The target is a DUF6455 domain-containing protein from Nitratireductor.

Target sequence (residues cited without a prefix): MTRHPVLQTLSDAFRGWRRRRLAMAELRDLTARHPDALARTAGECGLSTRELKQVVARGTGSDALMHRMMTVYGLDAELLAHDSPELMRDIELACSLCSAKRRCASTLKRTTARAEAGGFCPNADQFAELSLADTR

Starting antibody Fv (heavy chain H: and light chain L:, each numbered sequentially): VH: QVQLVQSGAEVKKTGSSVKVSCKASGYNFTNRRMHWVRQAPGQALEWMGHFVYRIDTAKYNDKFKGRVTLTVDRSMSTAYMELSSLRSEDTAMYYCKTNVQTTSYWGQGTMVTVSS VL: DIVMTQSPDSLAVSLGERATINCKSSQSLEYPKYDFEDLTWYQQKPGQPPKLLIYWADIRHSGVPDRFSGSGSGTDFTLTISSLQAEDVAVYYCQNYHESKLTFGQGTKVEIK

Predicted structure:
């Protein structure tokens, strides 16, 4: 049924979730059982404790600004999730934790949004790379 | 210079099938959704479904009860819509459409007339 | 299973007057989890395919005159033509894209009075 991680493997649970080997419900359950491991796990995953709590509580669900920015780069989130599910989850995570939401929203109302995105969007370099690699 | 060019008008009898082609140029055909939309004379636009070559997946409007088959020919950059068991109410203009970034592109339309 | 309902079905407006077209969805289009809801407005003239006017509810497509504007959120959306011109006689459609499906309103015919 499950490859249940030990306390040190709450980080392994997070990586398993990122790789789609562990459901969010399982990650939430393990996190709730091990509150004393949160700060360590966050550090090992490159997040603050607050960021890890946010991801576990809210998930990395769809963000209107993320999808619109991807559209500006000619990318489709559903197709990328099909082809590169770990990469898509990293993109979702970066957007869910982004502090430039207001600038993103205002920029997306302009036709120059792609040219401006590099100044604030945490995924701008990744989107540009995917856009060049996309032979579509 | 994205362009979608559809096959010519068709006249068909009830009970037969029609296959409309849509040749794409000016963008990477294989990584975009190709939608099919029809419009009966004097009526609203009606979505039939879409196909995405890259993931070899079609999604259909359930209204057509499996009568629609969407396919592509990658080597010719051409999408196809086949509608079977034709009825008189299938008389319509049939369009292919796609989005490239924020722009929507439509084919010129293919008139299909179904008579008994 | 979103239904898009436009009102009115037809509208006669004098040249230079304001035309207002409403589009209502059966469900809210503001889904944070599914925020792919694109409310799109098209113009269609006889014998032509639809032409893109407005995308993402309120953003004018390149080359669309300033007299066209979109507004609204949630379930209620509006296309406004601030000063109707002769070339604006057409049928106007709203469209939603949600969960990989396109859904169109029934259309609103705009005529000169």
């Amino acid at each position: 049924m499950t490859r249940h991680p030990v306390l040190q493997t709450l980080s392994d649970a997070f990586r398993g979730w990122r790789r789609r080997r562990l459901a969010m419900a399982e990650l939430r359950d393990l996190t709730a059982r091990h509150p004393d491991a949160l700060a360590r796990t966050a550090g090992e995953c490159g997040l603050s404790t607050r960021e890890l709590k946010q991801v576990v509580a809210r998930g990395t669900g769809s963000d209107a600004l993320m999808h619109r920015m991807m559209t500006v780069y000619g990318l489709d989130a559903e197709l990328l999730a099909h082809d590169s599910p770990e990469l898509m989850r990293d993109i979702e995570l970066a957007c869910s934790l982004c502090s430039a939401k207001r600038r993103c929203a205002s920029t997306l109302k302009r036709t120059t949004a792609r040219a401006e995105a590099g100044g604030f969007c945490p995924n701008a370099d990744q989107f540009a790379e995917l856009s060049l690699a996309d032979t579509r | 210079q994205v362009q979608l060019v559809q096959s010519g008008a068709e006249v068909k009898k009830t009970g037969s099938s029609v296959k409309v082609s849509c040749k794409a140029s000016g963008y990477n055909f294989t990584n975009r959704r190709m939608h099919w939309v029809r419009q009966a004379p004097g009526q609203a636009l009606e979505w039939m479904g879409h196909f995405v070559y890259r993931i070899d997946t079609a999604k259909y409007n359930d209204k057509f009860k499996g009568r629609v088959t969407l396919t592509v020919d990658r080597s010719m950059s051409t999408a196809y819509m086949e509608l079977s068991s034709l009825r008189s109410e299938d008389t319509a203009m049939y369009y292919c459409k796609t989005n490239v970034q924020t722009t929507s592109y439509w084919g010129q339309g293919t008139m299909v007339t179904v008579s008994s | 299973d979103i239904v898009m309902t436009q009102s009115p079905d037809s509208l006669a407006v004098s040249l230079g007057e304001r035309a207002t077209i409403n589009c209502k969805s059966s469900q809210s289009l503001e889904y944070p989890k599914y925020d792919f809801e694109d409310l799109t407005w098209y113009q269609q003239k006889p014998g032509q395919p639809p032409k893109l006017l407005i995308y993402w509810a309120d953003i004018r497509h390149s080359g669309v005159p300033d007299r066209f504007s979109g507004s609204g959120s949630g379930t209620d959306f509006t296309l406004t033509i601030s000063s109707l011109q002769a070339e604006d006689v057409a049928v106007y459609y709203c469209q939603n894209y949600h969960e990989s499906k396109l859904t169109f309103g029934q259309g609103t015919k705009v005529e000169i009075k």

All structures here are computed rather than measured, so read every binding outcome as a prediction.

## Design 1

We change Q to W at position H:101 and I to K at position L:59. The glutamine grazes T71 through G74 and R114, and the isoleucine rests against K109. What is this likely to do to binding?

Prediction: Likely diminish it sharply. No reliable binding pose emerges. Tryptophan may be too bulky here, and the new lysine may repel K109.

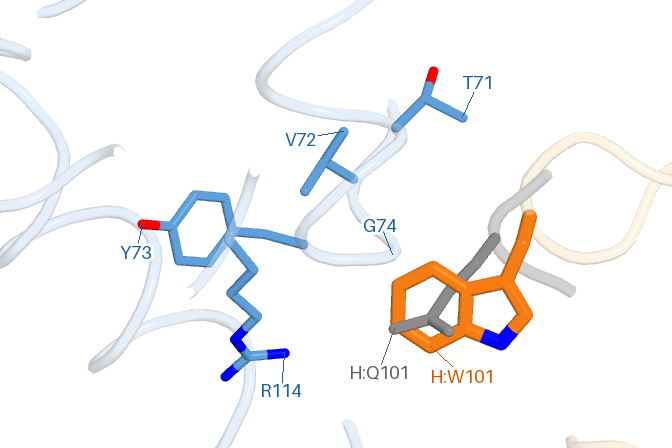
Q to W at position H:101, with the old side chain gray, the new one orange, and target residues T71 through G74 and R114 blue. Only one of the repeated predictions is pictured each time, with dashes for its possible hydrogen bonds; the description keeps to bonds found in a majority of the models.

## Design 2

H:R33 forms salt bridges with D76 and E78, while H:I55 packs against L79 and H82. Does a variant with R to Y at position H:33 and I to M at position H:55 outperform the starting design?

Prediction: No, it falls far short. Its placement is uncertain. Losing the salt bridges without compensation could be responsible, but so could the methionine.

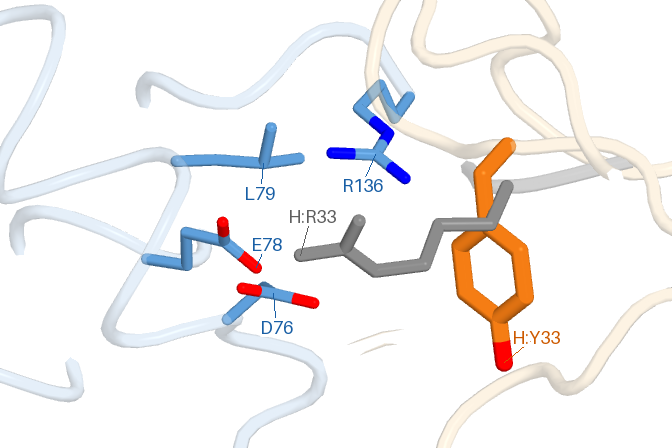
R to Y at position H:33, with D76, E78 and L79.

## Design 3

Next come F to G at position L:36 and S to G at position L:100. The phenylalanine leans on H67, and the serine hydrogen-bonds to E78. Is the effect on affinity positive, negative or null?

Prediction: Strongly negative. The model finds no convincing complex. Glycine offers no side chain for either contact and may also loosen both loops.

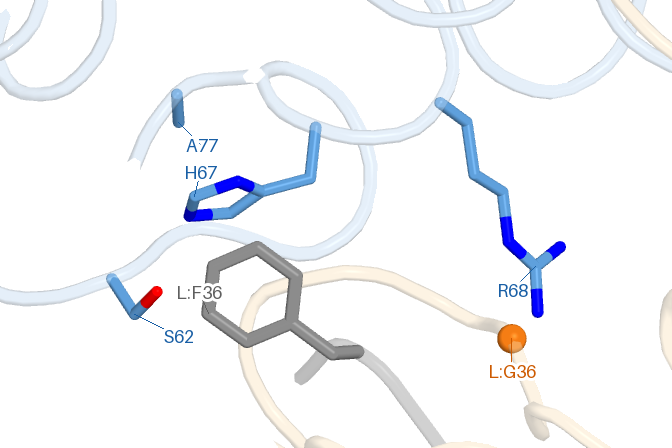
F to G at position L:36, with H67 and R68.

## Design 4

This design combines N to E at position H:28, R to K at position H:54 and W to N at position L:56. The asparagine brushes D134 through R136, the arginine pairs with D83, and the tryptophan lies against R68 and T71. How does it compare with the start?

Prediction: It probably underperforms by a wide margin. There is no dependable pose to inspect. Losing the broad tryptophan ring is one plausible cause among the three.

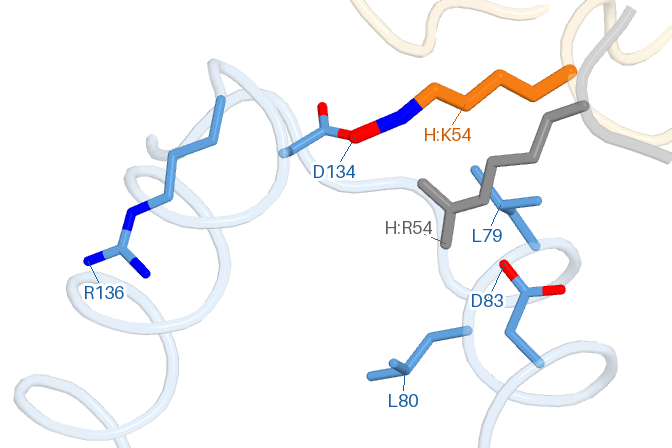
R to K at position H:54, with L79 and D83.

## Design 5

Take T to E at position H:30, which has no lasting target contact, and R to Y at position H:33, the partner of D76 and E78. Is the pair worth keeping?

Prediction: No, binding declines steeply. The pose is unresolved. Both changes make the loop less positive, which may suit this acidic patch poorly.

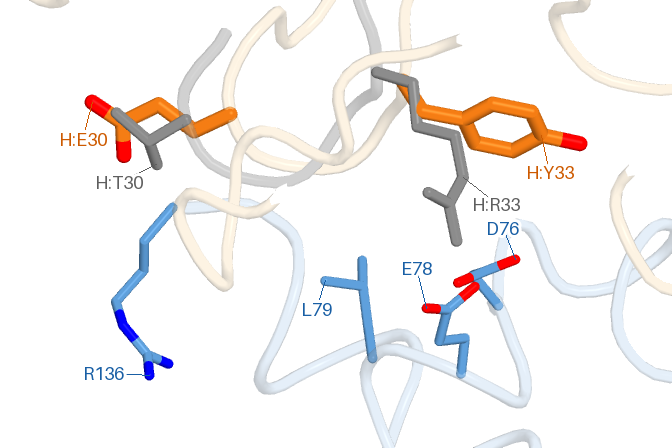
R to Y at position H:33 and T to E at position H:30, with D76, E78, L79 and R136.

## Design 6

Now R to Y at position H:33 joins P to G at position L:32 and D to G at position L:35. The arginine bridges to D76 and E78, the proline has no regular partner, and the aspartate skims D63, A64 and H67. Better binder, worse binder or equivalent?

Prediction: A much worse binder. It cannot be placed with confidence. Two new glycines may add loop flexibility on top of the lost salt bridges.

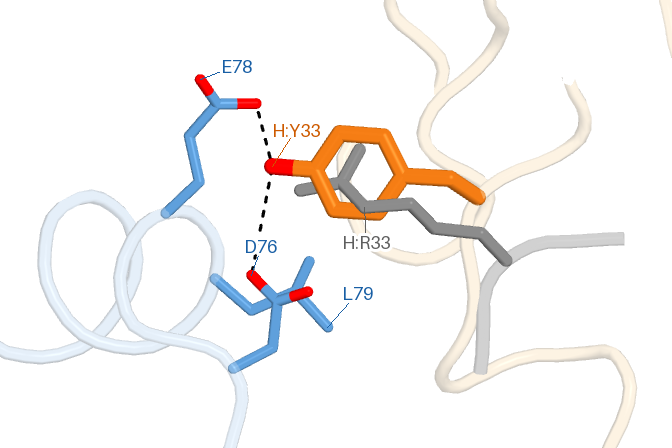
R to Y at position H:33, with D76, E78 and L79.

## Design 7

We try T to L at position H:30 and Y to E at position L:34, where neither old residue touches the target consistently. What is likely to happen to binding?

Prediction: Likely nothing much. L:E34 now sits against S62, apparently to little benefit, and H:L30 finds no steady partner. The start remains the best design so far.

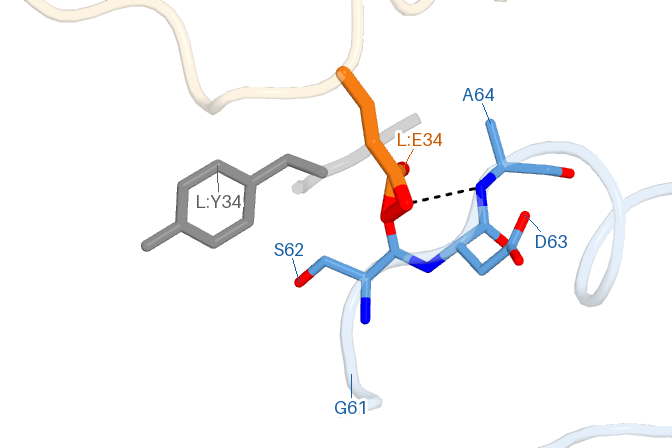
Y to E at position L:34, with G61 through A64.

## Design 8

H:N28 lightly touches D134 through R136, and L:W56 covers R68 and T71. Does changing N to H at position H:28 and W to E at position L:56 beat the start?

Prediction: No, it does far worse. No trustworthy pose results. Glutamate could in principle pair with R68, but this surface may need a large ring more than an opposite charge. The H:28 change could also contribute.

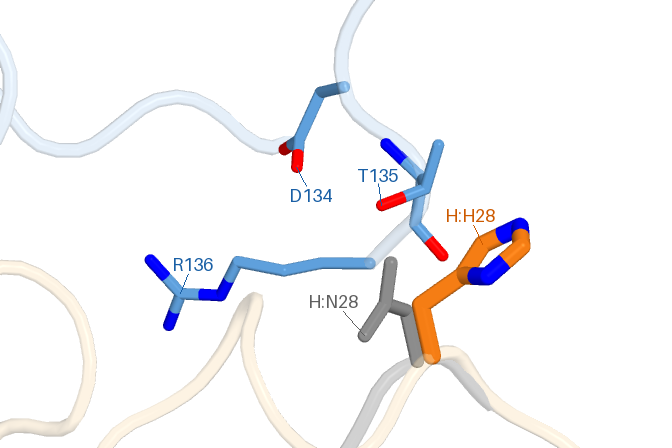
N to H at position H:28, with D134, T135 and R136.

## Design 9

The changes are N to E at position H:31, R to Y at position H:54 and Q to I at position H:101. The asparagine hydrogen-bonds to D134, the arginine pairs with D83, and the glutamine grazes T71 through G74 and R114. Is the effect positive, negative or null?

Prediction: Heavily negative. The binding geometry is unclear. Likely suspects are an acid placed beside D134 and the lost salt bridge to D83.

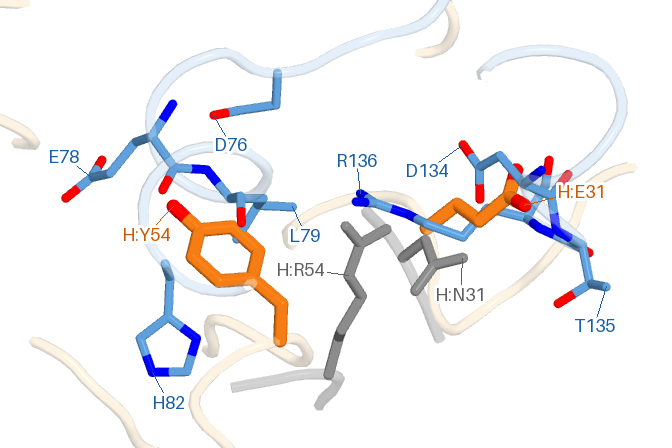
R to Y at position H:54 and N to E at position H:31, with L79, H82 and D134.

## Design 10

Consider Y to A at position H:53 and E to K at position L:99. Neither old residue keeps a contact with the target. How does this compare with the start?

Prediction: It probably outperforms it. Neither new residue makes a steady contact, but L:W56 now also reaches V72. The benefit may be indirect, through loop shape or overall charge. Both changes carry forward.

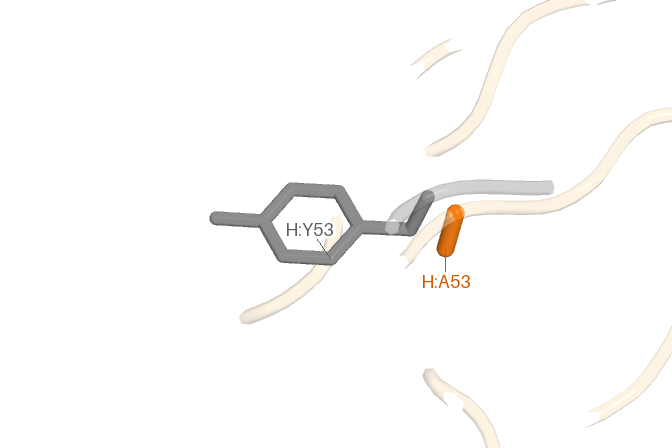
Y to A at position H:53, with no target residue close enough to draw.

## Design 11

H:I55 packs against L79 and H82, while H:Q101 only skims T71 through G74 and R114. Are I to L at position H:55 and Q to G at position H:101 worth adopting?

Prediction: Yes, binding improves. H:L55 keeps both partners and H:G101 brushes T71 and G74, although L:F36 loses contact with A105 and L108. Leucine may fit better, or glycine may relieve crowding. This becomes the best design so far.

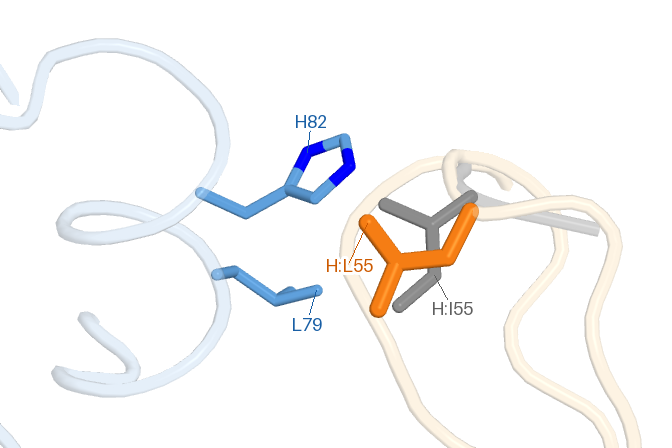
I to L at position H:55, with L79 and H82.

## Design 12

We change G to K at position H:101, F to W at position L:36 and W to P at position L:56. The glycine just reaches T71 and G74, the phenylalanine leans on R68, and the tryptophan spans R68, T71 and V72. Better, worse or equivalent?

Prediction: Far worse. No credible pose appears. Every replacement of L:W56 has accompanied a large drop, which suggests the ring matters, although it never changes alone.

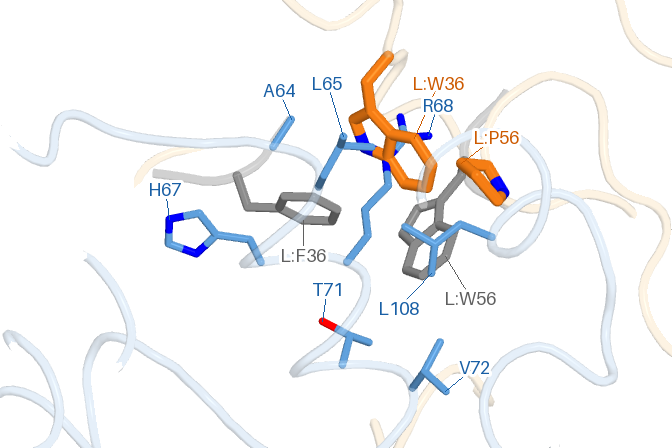
F to W at position L:36 and W to P at position L:56, with R68, T71 and V72.

## Design 13

Here R to Y at position H:33 comes with D to F at position L:58 and S to H at position L:100. The arginine forms salt bridges with D76 and E78, the aspartate forms one with K109, and the serine now only grazes E78. What is the likely effect on binding?

Prediction: Likely an improvement. H:Y33 and L:H100 both hydrogen-bond to E78, and H:Y33 and H:R54 press against L79. L:F58 has no steady contact.

The same tyrosine appears in three far poorer designs, so context seems to matter. Histidine's help at E78, or the changes already adopted, may make the salt bridges dispensable. All three changes carry forward.

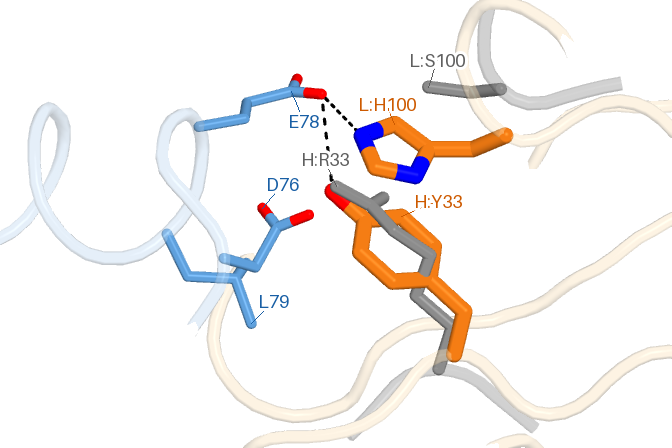
R to Y at position H:33 and S to H at position L:100, with D76, E78 and L79.

## Design 14

L:K33 brushes T60, and L:E37 brushes R68. Do K to G at position L:33 and E to N at position L:37 improve on the best design so far?

Prediction: No, performance is on par. L:G33 lets go of T60, L:N37 still skims R68, and L:Y34 loses its contact with K101. The lost contacts seem to contribute little. Neither change is kept.

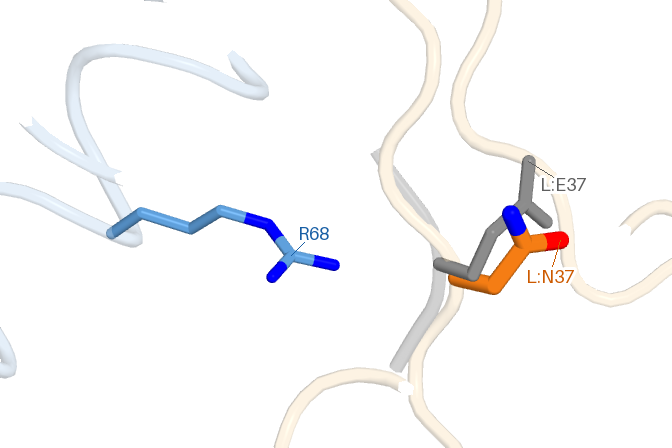
E to N at position L:37, with R68.

## Design 15

Next are Y to S at position H:33 and L to T at position H:55. The tyrosine engages E78 and L79, and the leucine lies across E78, L79 and H82. Is the effect on affinity positive, negative or null?

Prediction: Negative. H:S33 holds no steady contact, H:T55 retains only H82, and H:V52 also loses L79. The small polar side chains probably leave that leucine poorly covered.

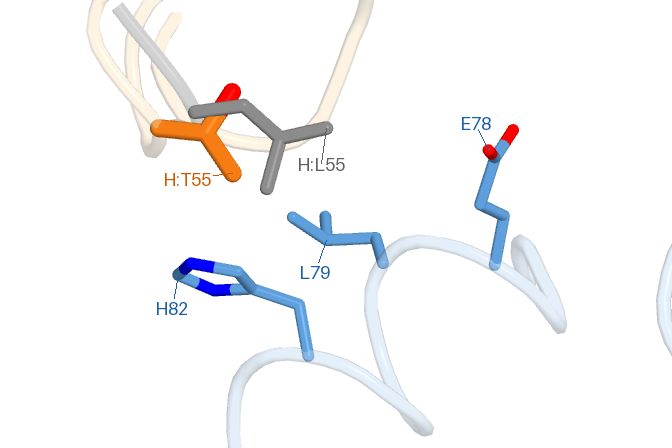
L to T at position H:55, with E78, L79 and H82.

## Design 16

We pair E to N at position L:37 with H to Y at position L:100. The glutamate lightly touches R68, and the histidine hydrogen-bonds to E78. How does this compare with the best design so far?

Prediction: It probably underperforms. L:Y100 loses the bond to E78, though H:Y33 gains contact with D76 and L:N37 still grazes R68. Since design 14 tolerates that asparagine, the larger ring at L:100 is the likelier cause.

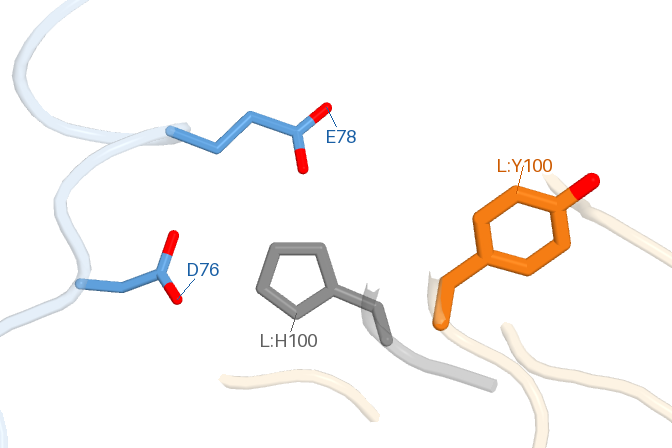
H to Y at position L:100, with D76 and E78.

## What the predictions favor

Design 13 is the overall best and includes the changes from designs 10 and 11. It is predicted to bind far better than the start, with moderate confidence in its interface.

Final sequence: VH: QVQLVQSGAEVKKTGSSVKVSCKASGYNFTNRYMHWVRQAPGQALEWMGHFVARLDTAKYNDKFKGRVTLTVDRSMSTAYMELSSLRSEDTAMYYCKTNVGTTSYWGQGTMVTVSS VL: DIVMTQSPDSLAVSLGERATINCKSSQSLEYPKYDFEDLTWYQQKPGQPPKLLIYWAFIRHSGVPDRFSGSGSGTDFTLTISSLQAEDVAVYYCQNYHKHKLTFGQGTKVEIK

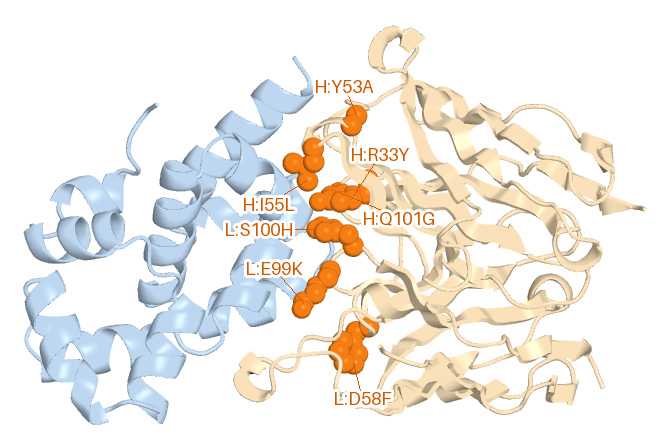
The final complex, with the target pale blue, the binder pale orange and side chains that differ from the start as orange spheres.

The predictions favor nonpolar cover for L79, supplied by H:Y33, H:V52, H:L55 and the stem of H:R54. The target's acids take hydrogen-bond donors or positive charges: H:Y33 and L:H100 for E78, H:R54 for D83, and H:N31 and H:R32 for D134.

Elsewhere, the favored interface is mostly aromatic. L:W56 covers R68, T71 and V72, while L:Y34 and L:F36 lie against the surface around L65 and A105 in the final model. Small residues at H:53 and H:101 accompany predicted gains, though no change is tested alone.

The predictions argue against replacing L:W56 or L:F36, putting small polar residues around L79, and adding acids near D134. They also discourage giving up a bond to E78 unless another takes its place.